Designing a minibinder for a DUF3019 domain-containing protein

The target is a DUF3019 domain-containing protein from Colwelliaceae.

Target sequence: MRFLVSLIMFSLLFISNINKSFAVSDNKFSALPNKCVLNNKDANCNTEVTLSWELESAQSICVLKNDEIIFCQNKTLKGTHTIRISSNKSLLFKLVEMDSLVELSKIKFNLLYLGKTSSKRRKLPWQIL

Starting binder, 69 residues: QFAFEQAVRARNSRRFLEEMRRFRRFMEERGPRMSPEEREREIREFEEEMRRRFGGPEEEPFFYNFFNQ

This is the structural model for those sequences.
């Protein structure tokens, strides 16, 4: 009987801590555009990208591009930042909380190539077999 | 290109963030007692040190804006 009560008390404390953690994250992070369409694999993507965030609470954050810091903002709830990129490879943008070093979100900026496309599915309803 | 280059960038970013946090704490503790001129001097000296050690953002007054919000 007594160890069952002890276990229940311990479990309740543990459940409380878990519920706090679970209820936290609705942080938004987006890039516009989030892709670049190129004619071939040797082309460079040169464009401006606007990064936007909206956090559940004011925090100090940094944004990394391929693990390199590109900007930080102190005590921000929401905001935008526009950068110019020049790349022949996909990029990874990470939103990091500055004090805990926790990654809040990430966005892959993709390069898409217009090489050989099978974009046209011929619909030939009168062609048989 | 190379996993070594990516690992170096990641380490440099971690070190950069550690210095930013250290200086923010310094400014939070000492900043209210500084004159505006002293405050600006401290930020400028920190920026110069960070650019010397890490390169950092070149095109914008990133450090000034961050520490004066």
């Amino acid at each position: 009987m007594r160890f069952l009560v002890s276990l229940i008390m311990f479990s309740l404390l543990f459940i409380s801590n878990i519920n706090k953690s679970f209820a936290v994250s609705d942080n938004k992070f987006s890039a516009l555009p989030n892709k670049c369409v190129l004619n071939n694999k040797d082309a460079n993507c040169n464009t401006e990208v606007t990064l936007s965030w909206e956090l559940e609470s004011a925090q100090s954050i940094c944004v990394l591009k391929n693990d390199e810091i590109i900007f930080c903002q102190n005590k921000t709830l929401k905001g935008t930042h526009t950068i110019r990129i020049s790349s022949n490879k996909s990029l990874l943008f990470k939103l990091v909380e500055m004090d805990s070093l926790v990654e809040l979100s990430k966005i892959k900026f993709n390069l898409l190539y217009l090489g050989k496309t099978s974009s046209k599915r011929r619909k030939l309803p009168w062609q048989i077999l | 290109q190379f996993a070594f280059e990516q690992a170096v960038r990641a380490r440099n970013s971690r070190r950069f963030l550690e210095e930013m946090r250290r200086f923010r704490r310094f400014m939070e503790e000492r900043g209210p007692r500084m004159s505006p001129e002293e405050r600006e001097r401290e930020i400028r000296e920190f920026e110069e040190e960070m650019r010397r050690r890490f390169g950092g953002p070149e095109e914008e007054p990133f450090f000034y804006n961050f520490f004066n919000q």

All structures and binding changes here are computed predictions, not laboratory observations.

Design 1. In the binder's first helix, R9 hydrogen-bonds to the backbone of target N66, and F16 rests against target I69. Which way does predicted binding move with R9->A and F16->M? Prediction: Upward, so this becomes the incumbent, the best design so far. A9 lies against D67 and M16 keeps I69. Binder M20 reaches target C72 and binder R24 bonds to N74, which may offset the lost N66 bond.

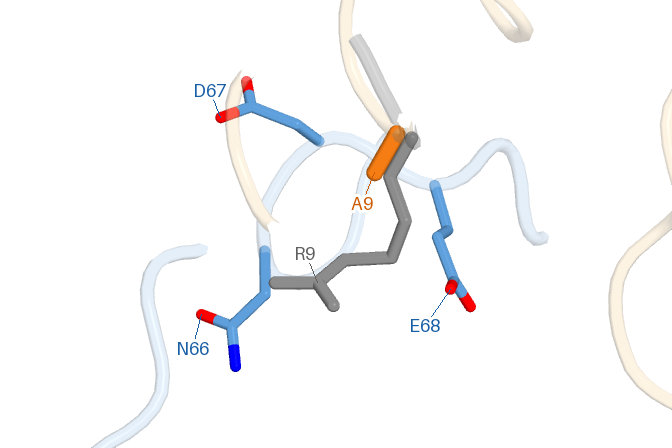
R9->A near target N66, D67 and E68, with the old side chain gray, the new one orange and target residues blue. In every panel, a dashed line is a polar contact in that particular model; only those that persist from model to model count as bonds in the text.

Design 2. Binder R24 hydrogen-bonds to target S60 and N74 and forms a salt bridge with D99. F66, in the third helix, covers target C72, Q73, N74 and M98. Do R24->Q and F66->L make a worse predicted binder than the incumbent? Prediction: Yes, far worse, with no reliable placement. Glutamine lacks the charge and leucine the broad ring, and either loss could be responsible.

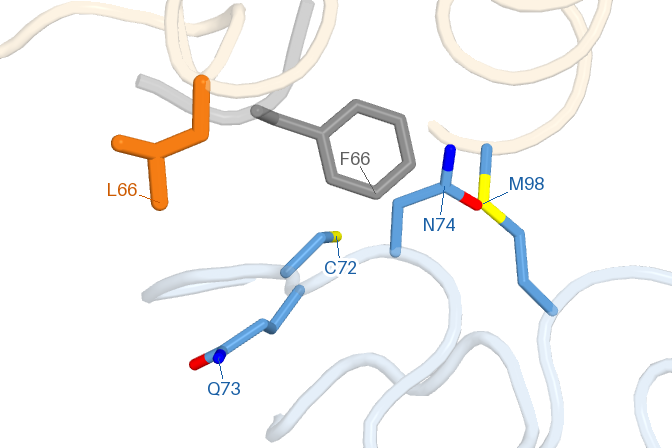
F66->L, overlaid on the earlier pose, by target C72, Q73, N74 and M98.

Design 3. Binder S13 hydrogen-bonds to the backbone of target D67 and touches I69, while R24 holds S60, N74 and D99. Does a variant with S13->E and R24->Q at least match the incumbent's predicted binding? Prediction: No, it falls far short, and its position is uncertain. Glutamate may be too large and too negative beside D67, though losing R24 could suffice.

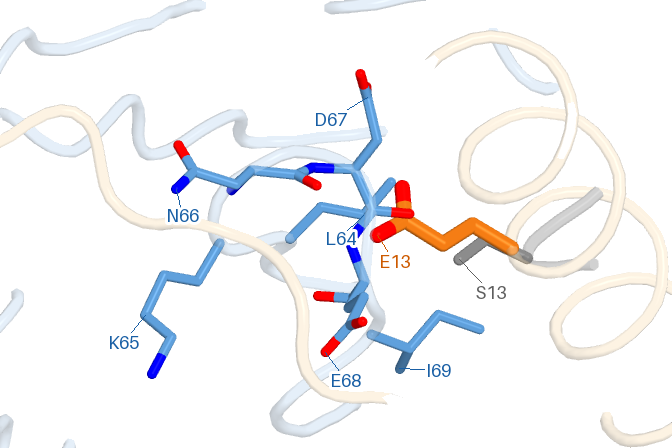
S13->E, overlaid on the earlier pose, by target residues L64 through I69.

Design 4. Binder Q6 hydrogen-bonds to target D67, and third-helix F62 lies against I69, F71 and C72. Where do Q6->H and F62->Y push predicted binding? Prediction: Sharply downward. H6 touches N66 instead, and Y62 makes a backbone-to-backbone bond with C72 in place of the ring's packing. The added hydroxyl may suit this hydrophobic patch poorly, but its effect is not isolated.

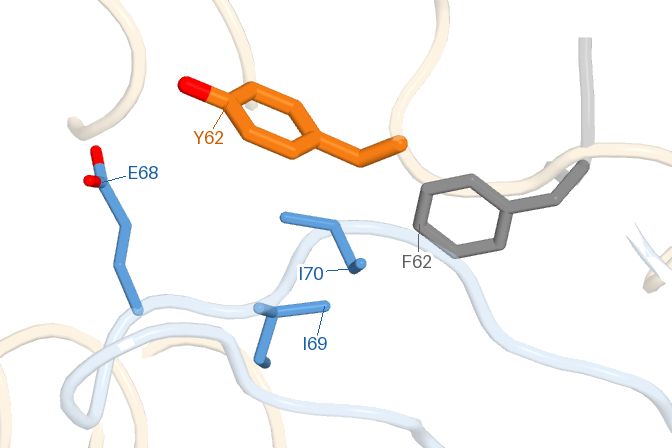
F62->Y by target E68, I69 and I70, with the old binder overlaid on the new pose.

Design 5. Binder A9 touches target D67, and first-helix L17 sits against C62, I69 and L101. How does a variant with A9->R and L17->I stack up against the incumbent? Prediction: Ahead on binding, and both substitutions carry forward. R9 regains the N66 backbone bond while touching D67, and I17 adds M98 to leucine's contacts. Isoleucine's branching may fit this hydrophobic cluster better, though arginine could share the credit.

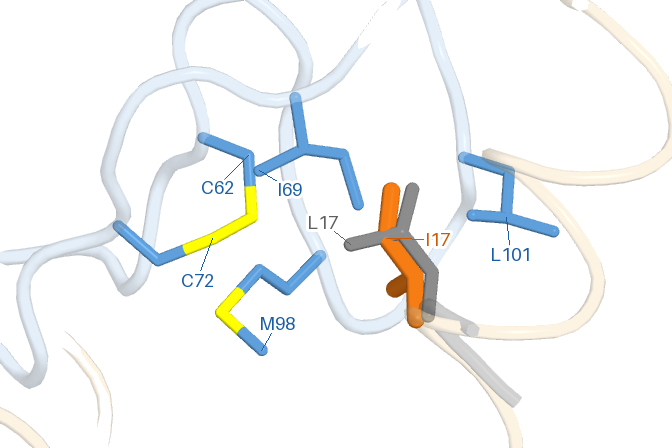
L17->I among target C62, I69, C72, M98 and L101.

Design 6. Binder S13 bonds to the target's D67 backbone, and both it and M16 touch I69. Which direction does predicted binding take with S13->A and M16->F? Prediction: Steeply downward. Both new residues touch I69, but alanine has no hydroxyl for the D67 bond. Binder F62 and F66 also stop packing against C72, suggesting that the disturbance spreads.

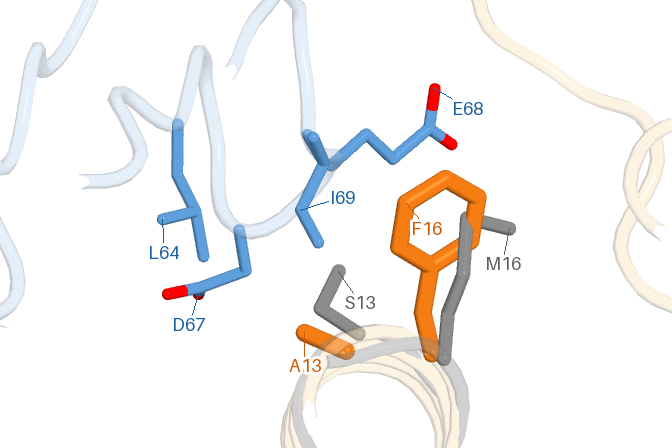
S13->A and M16->F by target L64, D67, E68 and I69.

Design 7. Binder A10 rests on target D67, while second-helix E40 has no lasting target contact. Is predicted binding worse than the incumbent's after A10->G and E40->Q? Prediction: Yes, much worse. G10 only grazes D67, Q40 still makes no steady contact, and the binder shifts, losing the hydrogen bonds from Q6 and R9. Glycine probably removes a useful methyl group and loosens the helix.

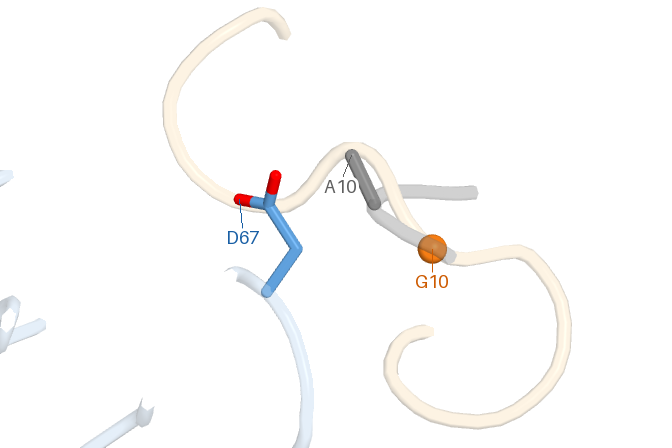
A10->G beside target D67.

Design 8. Binder S13 bonds to the target's D67 backbone, and I17 contacts C62, I69, M98 and L101. With S13->A and I17->L, does the variant clear the bar set by the incumbent? Prediction: No, its binding falls short. A13 merely brushes L64, D67 and I69, and L17 loses M98. Both the missing bond and the reduced packing could contribute.

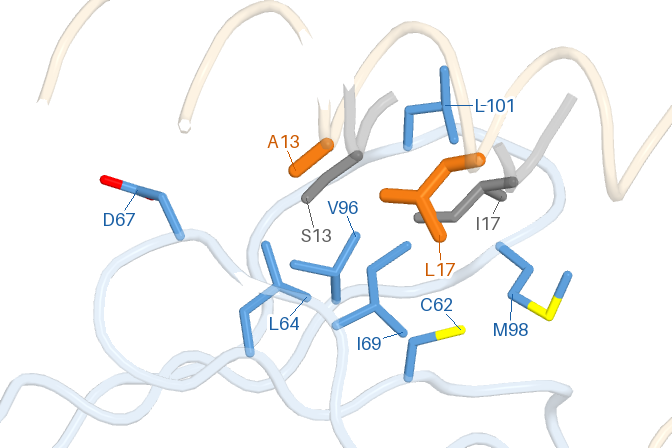
I17->L and S13->A by target C62, L64, D67, I69, V96, M98 and L101.

Design 9. First-helix R21 hydrogen-bonds to the backbone of target M98 and D99, and binder F66 covers C72, Q73, N74 and M98. In which direction do R21->K and F66->H push predicted binding? Prediction: Far downward, with no dependable pose. Lysine keeps the charge but has fewer hydrogen-bond donors, and histidine is smaller and more polar than phenylalanine. Either difference might matter.

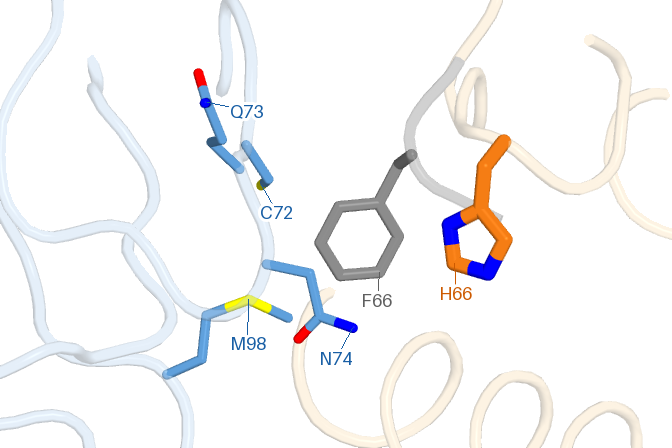
F66->H, overlaid on the earlier pose, by target C72, Q73, N74 and M98.

Design 10. Binder Q6 bonds to target D67, and I17 fills the cluster of C62, I69, M98 and L101. How does a variant with Q6->F and I17->L compare with the incumbent? Prediction: It binds less well. F6 scarcely reaches D67, and L17 again misses M98. The repeat supports a preference for isoleucine, although the lost Q6 bond confounds it.

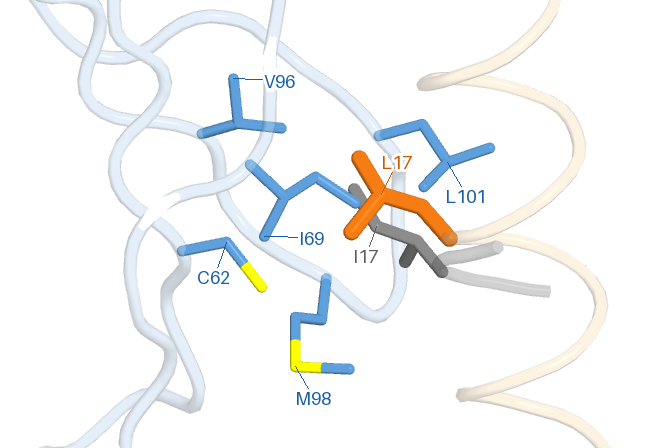
I17->L among target C62, I69, V96, M98 and L101.

Design 11. Binder R21 bonds to the target backbone at M98 and D99, and F66 spans C72 to N74 plus M98. Which way does predicted binding move with R21->Y and F66->I? Prediction: Far downward, and the binder cannot be placed with confidence. Every replacement of F66 so far has ended this way, suggesting that its ring matters, though each came with the loss of an arginine.

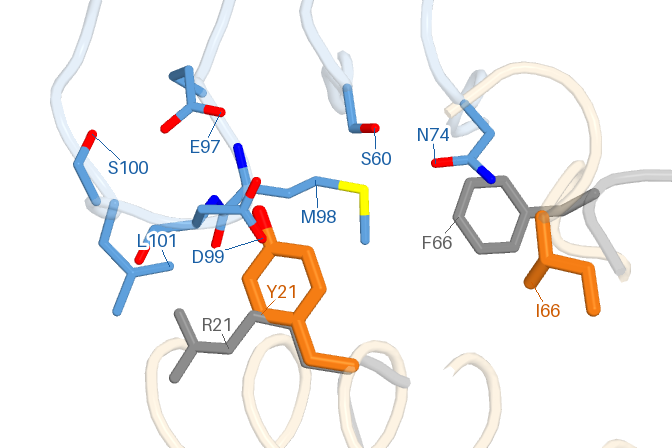
F66->I and R21->Y, overlaid on the earlier pose, by target S60, N74 and E97 through L101.

Design 12. Binder R9 bonds to the backbone of target N66, and both it and A10 touch D67. Do R9->N and A10->H leave a worse predicted binder than the incumbent? Prediction: Yes, it binds worse. N9 preserves arginine's contacts, but H10 hardly meets D67 and binder Q6 loses its bond there. Histidine may be too bulky for alanine's place.

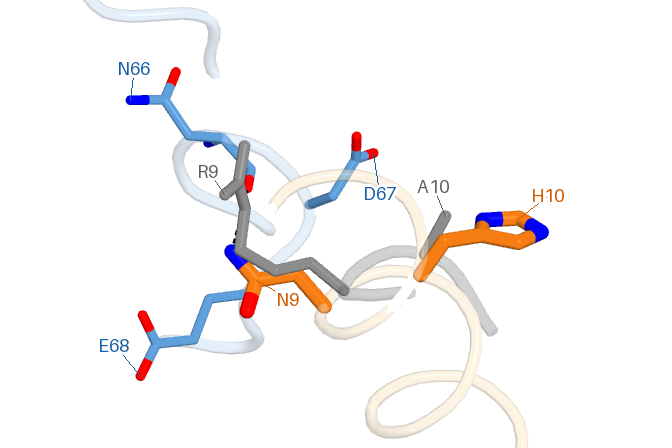
R9->N and A10->H by target N66, D67 and E68.

Design 13. Binder Q6 hydrogen-bonds to target D67, and E59, in a binder loop, to target H81. Does a variant with Q6->K and E59->N equal or beat the incumbent? Prediction: No, binding falls well short and no trustworthy pose emerges. Lysine would seem to suit acidic D67, so the lost glutamate may be the cause, but there are no contacts to confirm this.

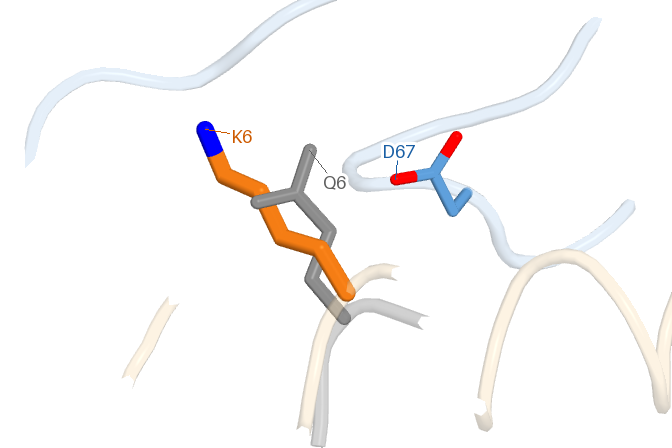
Q6->K, overlaid on the earlier pose, beside target D67.

Design 14. Binder S13 bonds to the target's D67 backbone, and loop residue P57 lightly brushes I69. Where do S13->A and P57->G push predicted binding? Prediction: Downward. A13 keeps only I69 and G57 grazes E68, while binder E58 and E59 gain contacts with target E68, K65 and I70. All three A13 designs lose ground, which points to the serine hydroxyl.

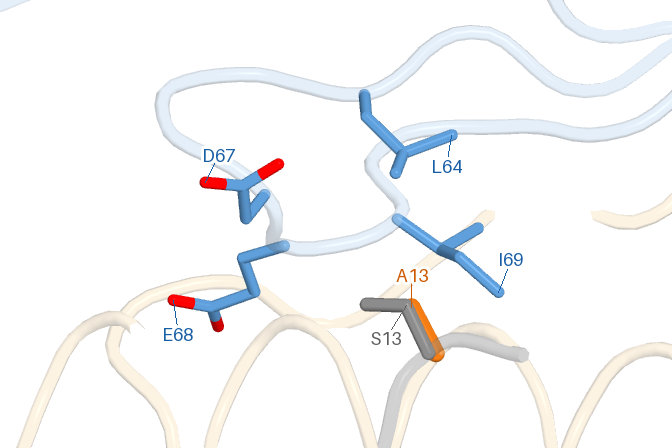
S13->A by target L64, D67, E68 and I69.

Design 15. Binder Q6 bonds to target D67, and first-helix E18 just reaches L101. How does a variant with Q6->D and E18->R measure up to the incumbent? Prediction: Roughly level on binding, so the incumbent stays. D6 makes little contact with D67, while R18 settles against L101. Either the Q6 bond is dispensable or the new packing compensates.

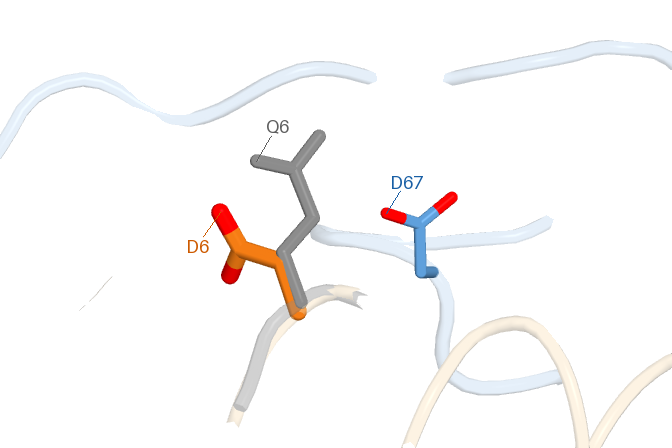
Q6->D beside target D67.

Design 16. Binder M16 lies against target I69, and loop residue P61 has no steady target contact. Which direction does predicted binding take with M16->F and P61->G? Prediction: Upward, and both substitutions are kept. F16 holds I69, G61 makes no steady contact, and binder P57 gains target I70 while M20 leaves C72. Glycine may let the loop settle. Phenylalanine alone is a doubtful explanation, since design 1 improved while removing it.

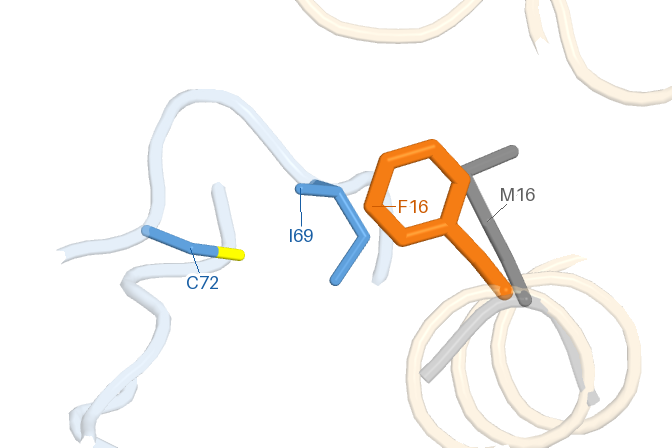
M16->F by target I69 and C72.

Design 16 is the best overall, with a confidently modelled interface and far better predicted binding than the start. Its net substitutions are just L17->I and P61->G.

Final sequence: QFAFEQAVRARNSRRFIEEMRRFRRFMEERGPRMSPEEREREIREFEEEMRRRFGGPEEEGFFYNFFNQ

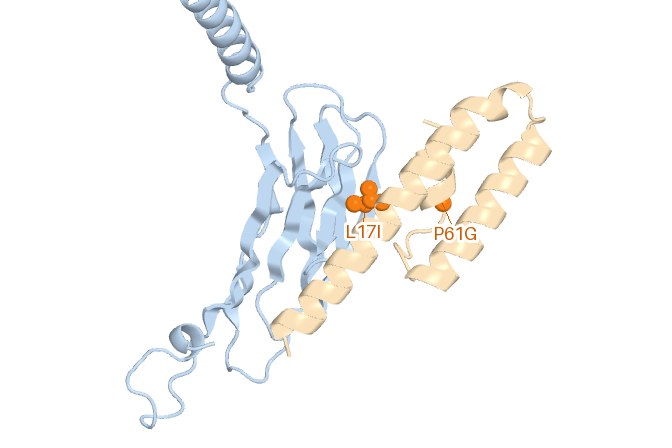
The final complex, target pale blue and binder pale orange, with side chains that differ from the start as orange spheres.

What does this target want from a binder? The predictions favor hydrophobic cover from the first helix: isoleucine at 17 against target C62, I69, M98 and L101, and phenylalanine or methionine at 16 against I69. In the third helix, they favor F62 and F66 over target F71 to N74 and M98.

Around these, they favor a small alanine at binder position 10, a serine at 13 for the target's D67 backbone, and an arginine at 24 for S60, N74 and D99. Position 9 is more forgiving, and glycine at 61 may help the loop.

They argue against glycine or histidine at 10, alanine or glutamate at 13, and replacing R21, R24, F62 or F66. Because substitutions always came in pairs, each of these preferences is an inference.